Editing a nanobody against Deinococcus bis(5'-nucleosyl)-tetraphosphatase (symmetrical)

Target sequence: MVKPRRFEHVLRVAELARDIALAGGLDAERAYLAGILHDVARDLPDHELLRLAPPECDIDSAHPLALHGRAGRTLLEHWGVTDRIILEAVEDHTTGPRAGNPVSACVYIADVSEPGRGVNDDIRALALTDLNAALSRAITSKVIYLQGRHIQVHPRTLQTYRTLQP

Starting nanobody, numbered sequentially rather than by an antibody scheme: QVQLQESGGGLVQAGGSLRLSCAASGSFWNMIGMGWYRQAPGKQRELVAAIFGNGEIGYANSVKGRFTISRDNAANTVYLQMNSLKPEDTAVYYCNVIALGGGGELELYWGQGTQVTVSS

The two are predicted to dock like this:
């Protein structure tokens, strides 16, 4: 169950993801829906996150909140959702979109840049004109930030990073 | 197929109140969420309020404390009580619904809109 302040974040993400998709001629309806659903597992206790999304790496075991994208996908599948584009967007919103799913990219960018975050206004603006450039900037910035703090980058984030390299 | 019928719009003086209704009809088995959006002339559509299936409620900052969203599950109807109305609340108000279909597809439905005009 999502807390009230988290729900207002979710609504802002859904609206921004829709706007980014519209600007890019992408599936705005799916972007809105995926944004609404992206955090369904966010407030679950650690033991529920681990049950729904068994660790794939040491980072997942040490920081179970990293799992709420994968746990969210599991919850949606249990509810009966079958839309692969939306399921992937929810799953990948924590670590980065996979290639071939621009809806997931819209949700990822919206999550990190929605107006309530108070940061990443430049990434938000760029996404409205060039989603791929915005994604590359966001993922590169995340990798540089984590490495500069001596924090291991999640393997899935590294995979997204590699797909964005020239 | 789901149809949404908004009602309750109209002309009201500043400081007044209106209550919008959005009734859902058709084959509607599992509503994930319902909401109200508005669009003023020359502006982009904006979120006003939403209520999710788990009871979570969110409001735009511009309407907090003045507007209240509620739902009647038996009637498949969502309401927006609008108090202390201001001229800047003038817009067409749209309801929407997110539903889960029998085949597992998520579906987004929009109403036709109802005009709210707040005179100074």
């Amino acid at each position: 169950m999502v807390k009230p302040r988290r729900f207002e974040h979710v609504l802002r993400v859904a609206e921004l993801a829709r706007d980014i998709a519209l600007a890019g001629g992408l599936d705005a309806e799916r972007a809105y829906l995926a944004g609404i659903l992206h955090d369904v597992a966010r407030d679950l206790p650690d033991h529920e996150l681990l049950r729904l999304a068994p660790p794939e790496c040491d980072i997942d075991s040490a920081h179970p909140l990293a799992l709420h994208g994968r746990a969210g996908r599991t919850l949606l599948e249990h509810w009966g959702v079958t839309d692969r584009i939306i399921l992937e967007a929810v799953e990948d919103h924590t670590t980065g979109p996979r290639a071939g799913n621009p809806v997931s990219a819209c949700v990822y960018i919206a999550d990190v840049s929605e107006p309530g975050r108070g940061v990443n206004d430049d990434i938000r603006a760029l996404a409205l004109t060039d989603l791929n450039a915005a994604l590359s900037r966001a993922i590169t910035s995340k990798v540089i930030y984590l490495q500069g703090r001596h924090i291991q980058v999640h393997p899935r984030t590294l995979q997204t990073y590699r797909t964005l390299q020239p | 197929q789901v149809q949404l019928q908004e009602s309750g719009g109209g002309l009201v003086q500043a400081g007044g109140s209106l209550r919008l209704s959005c009734a859902a009809s058709g084959s509607f088995w599992n509503m994930i969420g319902m909401g109200w959006y508005r669009q003023a002339p020359g502006k982009q559509r904006e979120l006003v309020a939403a209520i999710f299936g788990n009871g979570e409620i969110g409001y735009a900052n511009s309407v907090k404390g003045r507007f209240t969203i509620s739902r009647d599950n038996a009637a498949n109807t969502v309401y927006l009580q609008m108090n202390s109305l201001k001229p800047e609340d003038t817009a067409v108000y749209y309801c929407n619904v997110i539903a889960l279909g029998g085949g597992g597809e998520l579906e987004l439905y929009w109403g036709q809109g109802t005009q709210v005009t707040v005179s100074s």

All structures and binding effects here are predicted by computer, not measured in a laboratory.

What happens with tyrosine in place of Phe52, asparagine in place of Glu56 and serine in place of Leu108? In CDR2, Phe52 rests on the target's Phe7 and Ile36, and Glu56 on its Val2; in CDR3, Leu108 meets its Glu29 and Tyr32. The candidate greatly underperforms the starting design in silico. It has no reliable docking position, so contacts cannot explain why.

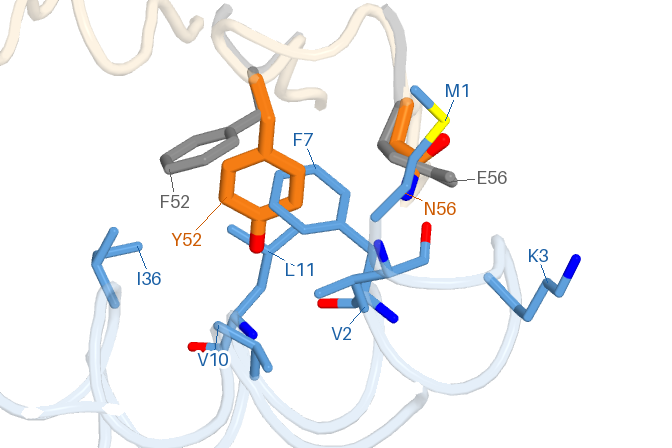
Tyrosine 52 and asparagine 56 overlaid on the earlier pose near the target's Val2, Phe7 and Ile36, with old side chains gray, new ones orange and target residues blue. The close-ups each come from a single predicted structure, whose polar contacts are dashed; the text follows the consensus of the predictions, so the two can differ.

How does tyrosine in place of Phe52 fare with arginine in place of Glu56, at those same contacts? Binding is predicted to diminish. Arg56 forms a salt bridge with the target's Asp43 and a hydrogen bond to its Val40 backbone, but Tyr52 only grazes its Val10 and Ile36. The lost aromatic packing may outweigh the polar gains.

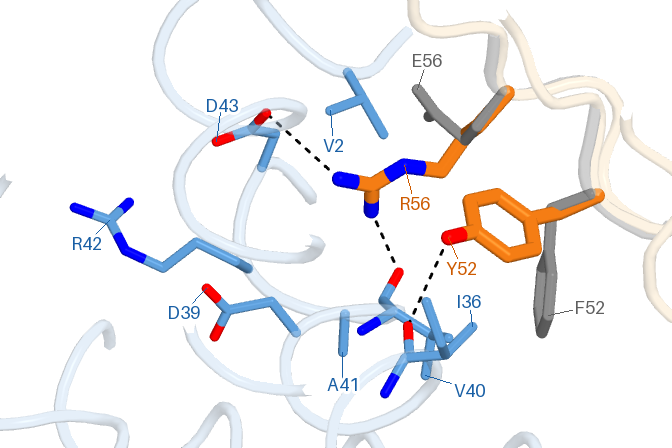
Arginine 56 and tyrosine 52 near the target's Ile36, Val40 and Asp43, with the old binder overlaid on the new pose.

What about serine in place of Tyr59, alanine in place of Ile98 and isoleucine in place of Gly104? Tyr59 brushes the target's Glu8, Ile98 sits against its Leu33 and Ile36, and Gly104 hydrogen-bonds with its Thr82, backbone to backbone. Predicted binding falls sharply, and the placement is uncertain. Alanine may be too small to cover that hydrophobic patch.

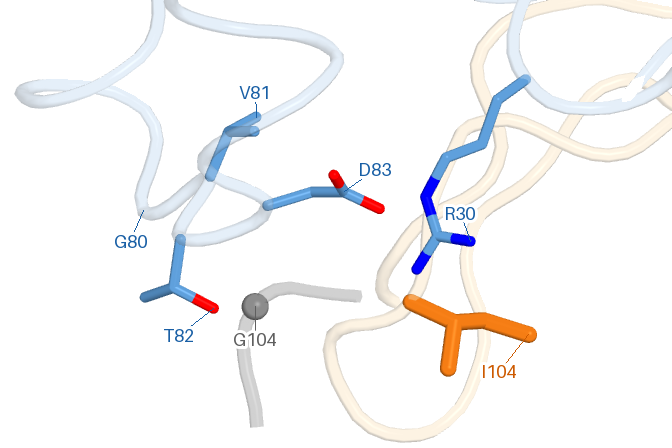
Isoleucine 104 overlaid on the earlier pose near the target's Val81 and Thr82.

Does CDR3 suit tryptophan in place of Ile98 and tyrosine in place of Leu106? Ile98 covers the target's Leu33 and Ile36, and Leu106 its Val81 and Ile86. This candidate heavily underperforms in silico, with no dependable binding mode. The rings may fit poorly where aliphatic side chains sat.

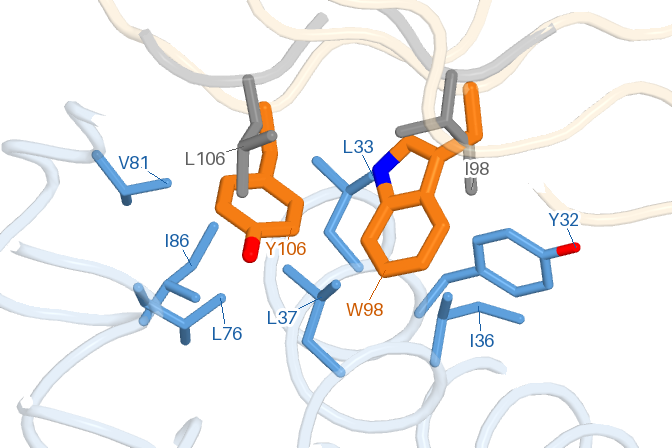
Tyrosine 106 and tryptophan 98 overlaid on the earlier pose near the target's Leu33, Ile36, Val81 and Ile86.

What follows from tyrosine in place of Phe52, tryptophan in place of Glu56 and phenylalanine in place of Ile98? The old residues span the target's Val2, Phe7, Leu33 and Ile36. The edits are predicted to diminish binding greatly. No trustworthy complex emerges, leaving the cause open.

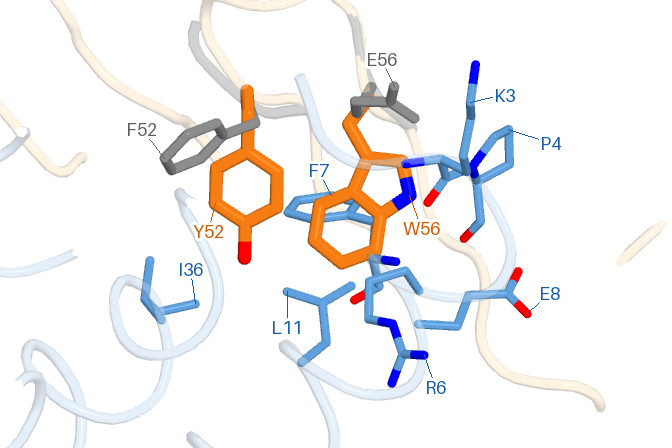
Tryptophan 56 and tyrosine 52 overlaid on the earlier pose near the target's Arg6, Phe7 and Ile36.

How about asparagine in place of Gly58 and tryptophan in place of Leu100? Gly58 skims the target's Phe7, Glu8 and Leu11, while Leu100 leans on its Val81. In silico, the pair underperforms by a wide margin. Crowding is possible, but the docking is too uncertain to tell.

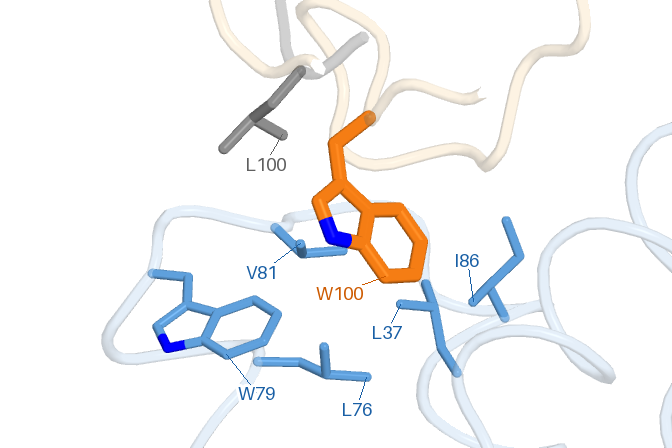
Tryptophan 100 overlaid on the earlier pose near the target's Leu37, Trp79 and Val81.

What comes of isoleucine in place of Phe52, serine in place of Gly58 and phenylalanine in place of Gly104? Phe52 and Gly58 lie by the target's Phe7, and Gly104 bonds to its Thr82. Modelled binding drops steeply, without a credible pose. Glycine's small size and flexibility may matter here. The starting design remains the running best.

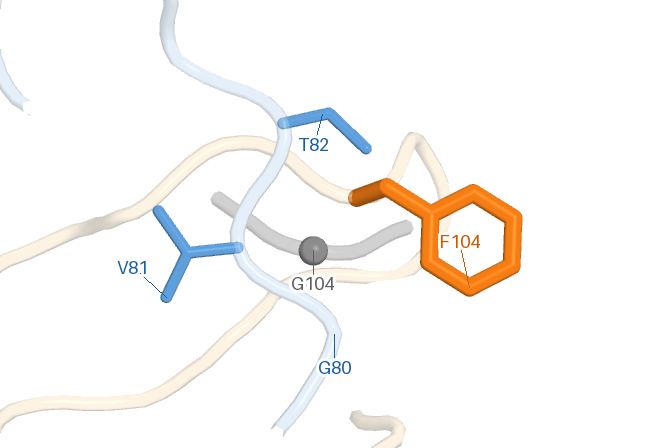
Phenylalanine 104 near the target's Gly80, Val81 and Thr82.

What happens with tyrosine in place of Gly33, tyrosine in place of Phe52 and arginine in place of Gly53? Neither glycine, in CDR1 or CDR2, has a steady partner, while Phe52 contacts the target's Phe7 and Ile36. The candidate greatly outperforms in silico and becomes the running best. Tyr33 covers the target's Ile36, Tyr52 meets its Phe7 and Val40 and hydrogen-bonds to its Ile36 backbone, and Arg53 lies against its Trp79, as arginine often does with aromatic rings. Some framework contacts go, but the wider loop coverage probably compensates. Since earlier candidates with Tyr52 fell behind, its neighbors seem to matter.

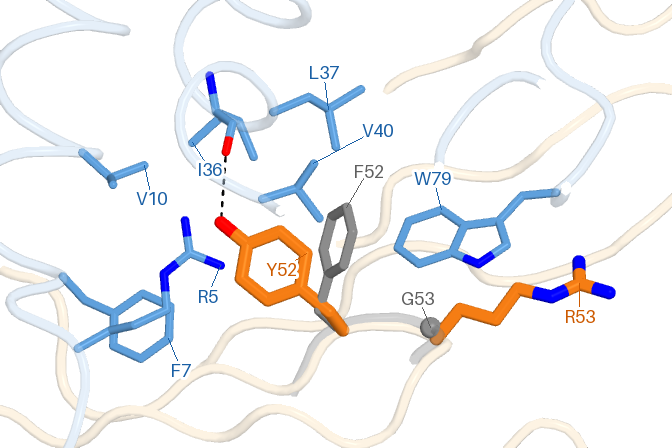
Tyrosine 52 and arginine 53 near the target's Phe7, Ile36, Val40 and Trp79, with the old binder overlaid on the new pose.

How do arginine in place of Asn30 and arginine in place of Glu56 fare? Asn30, in CDR1, makes no lasting contact, and Glu56 now grazes the target's Met1, Val40 and Leu44. The pair is predicted to boost binding and is carried forward. Arg30 has no steady partner, but Arg56 again reaches the target's Asp43 and Val40 backbone. A positive charge plausibly suits that acidic spot, now that other contacts support it.

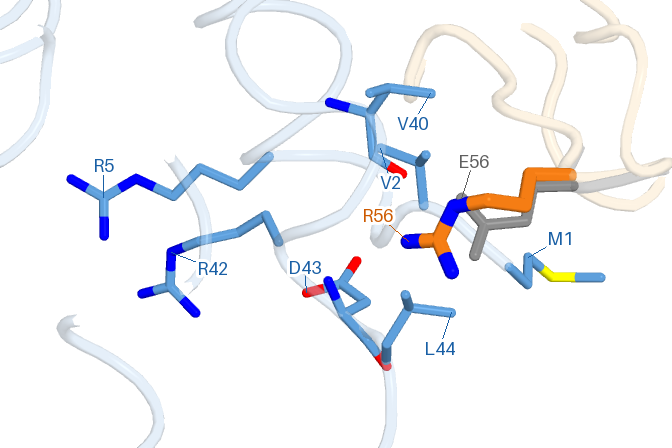
Arginine 56 near the target's Val40, Asp43 and Leu44.

What about glycine in place of Arg53 and glutamine in place of Arg56? These arginines engage the target's Trp79 and its Val40 and Asp43, respectively. The candidate underperforms the running best in silico. Gln56 keeps the backbone hydrogen bond but cannot form the salt bridge, and Gly53 hardly reaches the target's Trp79. Either loss could contribute.

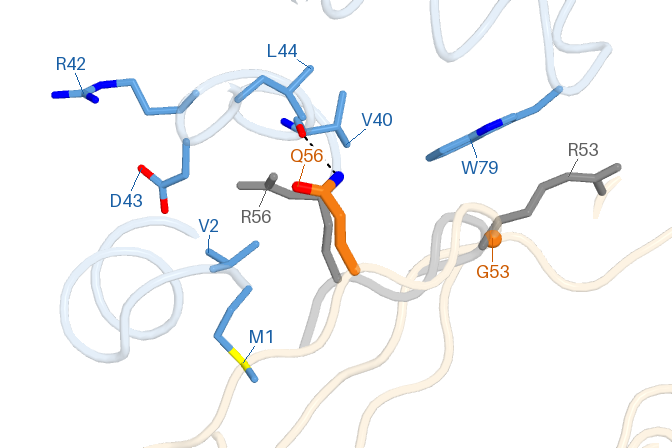
Glutamine 56 and glycine 53 near the target's Val40, Asp43 and Trp79.

What follows from methionine in place of Tyr59, leucine in place of Glu105 and phenylalanine in place of Leu106? Tyr59 brushes the target's Pro4 and Phe7, Glu105 skims its Thr82, and Leu106 rests on its Val81 and Ile86. Predicted binding diminishes. Leu105 meets the target's Asp83, and Phe106 adds its Leu33, Leu37 and Asp83, but the binder's Leu108 leaves the target's Tyr32. The ring may displace neighboring packing.

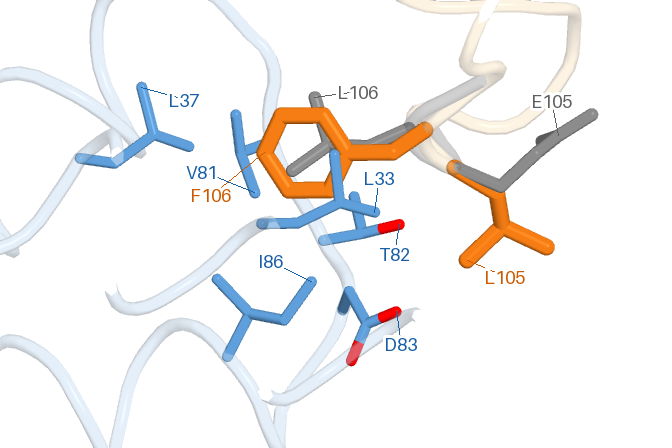
Phenylalanine 106 and leucine 105 near the target's Leu33, Val81, Asp83 and Ile86.

And threonine in place of Tyr59 with phenylalanine in place of Leu106, from the same starting contacts? This also underperforms in silico. Phe106 spreads out as before, and the binder's Leu108 again loses the target's Tyr32. The decline therefore does not require an edit at 105.

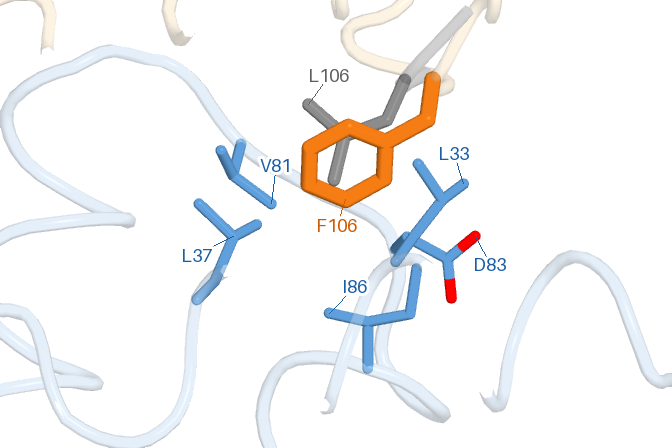
Phenylalanine 106 near the target's Leu33, Leu37, Val81 and Ile86.

What about leucine in place of Tyr59, by the target's Phe7, and tryptophan in place of Leu106, by its Val81 and Ile86? These are predicted to diminish binding sharply. Trp106 hydrogen-bonds to the target's Asp83 and reaches its Glu29 and Arg30, but leaves its Val81. The ring may be too large, though losing Tyr59 could also explain this decline and the previous two.

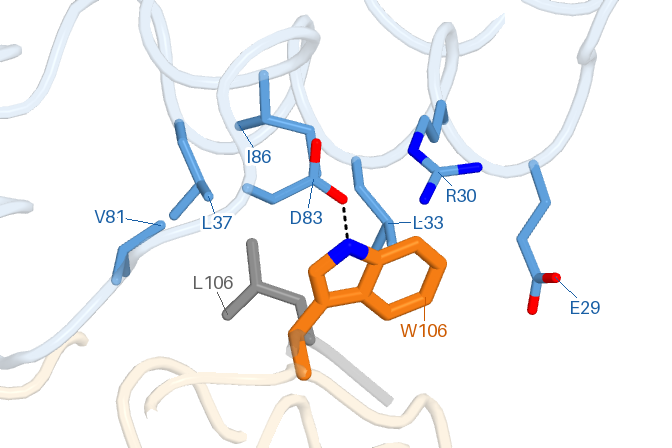
Tryptophan 106 near the target's Glu29, Arg30, Asp83 and Ile86.

Does CDR2 suit phenylalanine in place of Asn54 and phenylalanine in place of Gly58? Asn54 contacts the target's Trp79, and Gly58 passes close to its Val2 and Phe7. The candidate strongly underperforms in silico. Phe54 keeps that contact and Phe58 meets the target's Pro4 and Phe7, but the binder's Tyr37 and Asn61 lose their contacts with the target's Leu11 and Glu8. Added bulk may shift the framework.

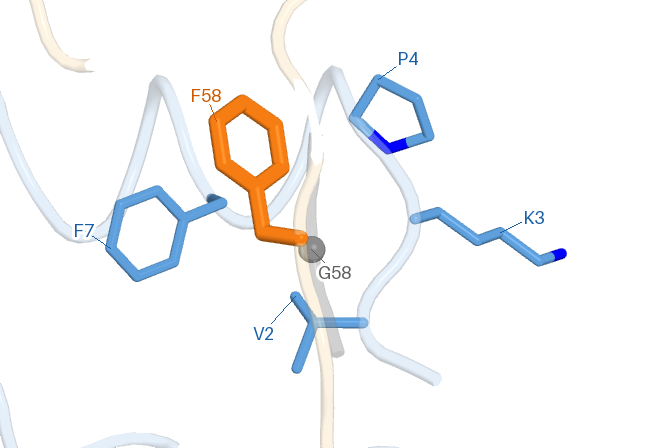
Phenylalanine 58 near the target's Pro4 and Phe7.

What comes of alanine in place of Ile57 and valine in place of Ala99? Ile57 grazes the target's Met1 and Val2, and Ala99 has no stable contact. Binding is predicted to get a boost, making this the running best. Neither new residue touches much, but the binder's Arg30 now lies against the target's Trp79 and hydrogen-bonds to its backbone, while the binder's Trp29 meets the target's Gly80. The effect may come indirectly, through loop positioning.

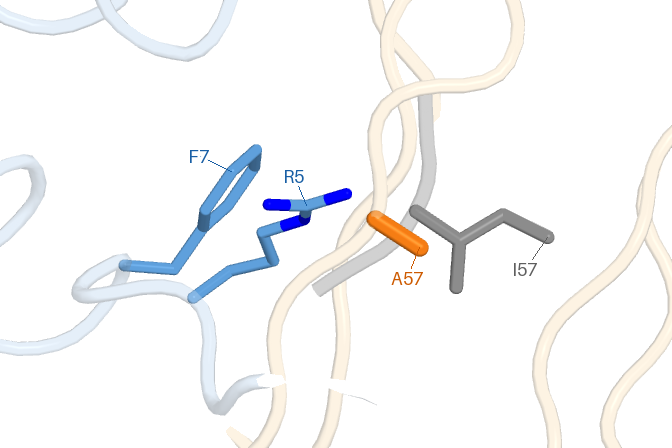
Alanine 57 near the target's Arg5 and Phe7.

How do glycine in place of Arg53 and asparagine in place of Gly103 fare? Arg53 rests on the target's Trp79, and Gly103 makes a backbone hydrogen bond to its Thr82. In silico, the pair underperforms substantially. Asn103 preserves that bond, but Gly53 scarcely meets the target's Trp79, and the binder's Arg30 loses its bond there. A looser hold on that tryptophan is a likely contributor.

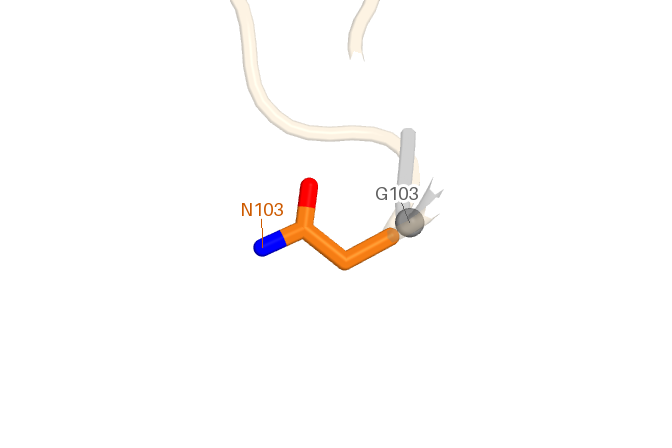
Asparagine 103, with no target residue close enough to be drawn.

What happens with leucine in place of Trp29, valine in place of Leu100 and arginine in place of Glu105? Trp29 touches the target's Gly80, Leu100 its Gly80 and Val81, and Glu105 nothing steadily. The candidate outperforms the running best in silico, and its edits stay. Val100 retains the target's Val81, while Leu29 and Arg105 have no steady partners. The binder's Ile32 and Ile98 gain the target's Leu37, and the binder's Arg30 bonds to the target's His78 backbone. Smaller side chains at 29 and 100 may let the loops settle closer.

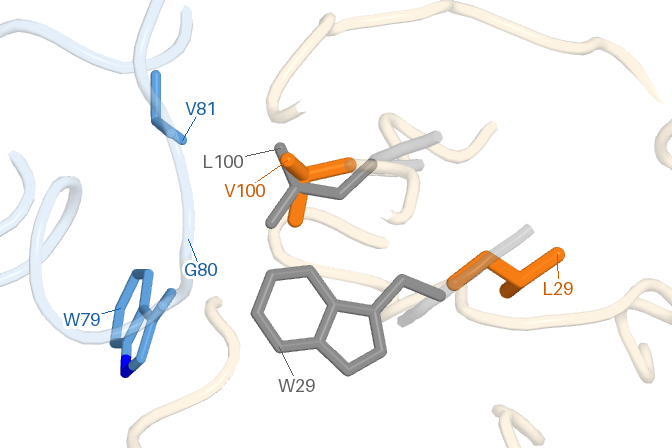
Valine 100 and leucine 29 near the target's Trp79, Gly80 and Val81.

This candidate is the overall best, far outperforming the start in silico with a confidently predicted interface.

Final sequence: QVQLQESGGGLVQAGGSLRLSCAASGSFLRMIYMGWYRQAPGKQRELVAAIYRNGRAGYANSVKGRFTISRDNAANTVYLQMNSLKPEDTAVYYCNVIVVGGGGRLELYWGQGTQVTVSS

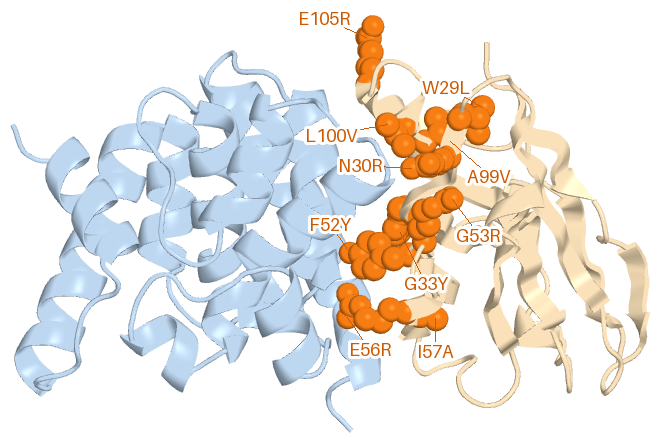
The final complex, with the target pale blue, the binder pale orange and side chains that differ from the start as orange spheres.

The predictions favor broad hydrophobic coverage with well-placed arginines. Binder tyrosines at 33 and 52 cover the target's Phe7 and Ile36, with Tyr52 also supplying a hydrogen bond. The binder's Arg30, Ile32, Arg53 and Asn54 surround the target's Trp79, and the binder's Arg56 pairs with the target's Asp43. In CDR3, aliphatic Ile98, Val100, Leu106 and Leu108 suit the target's Tyr32, Leu33, Leu37, Val81 and Ile86, while Gly103 and Gly104 hold its Thr82 through their backbones.

The predictions disfavor aromatic rings at binder positions 98, 100 and 106, and replacing the binder's Arg53, Gly58, Tyr59 or Gly104. Every edit came with others, so these are patterns rather than isolated effects, and extra contacts alone do not ensure better predicted binding.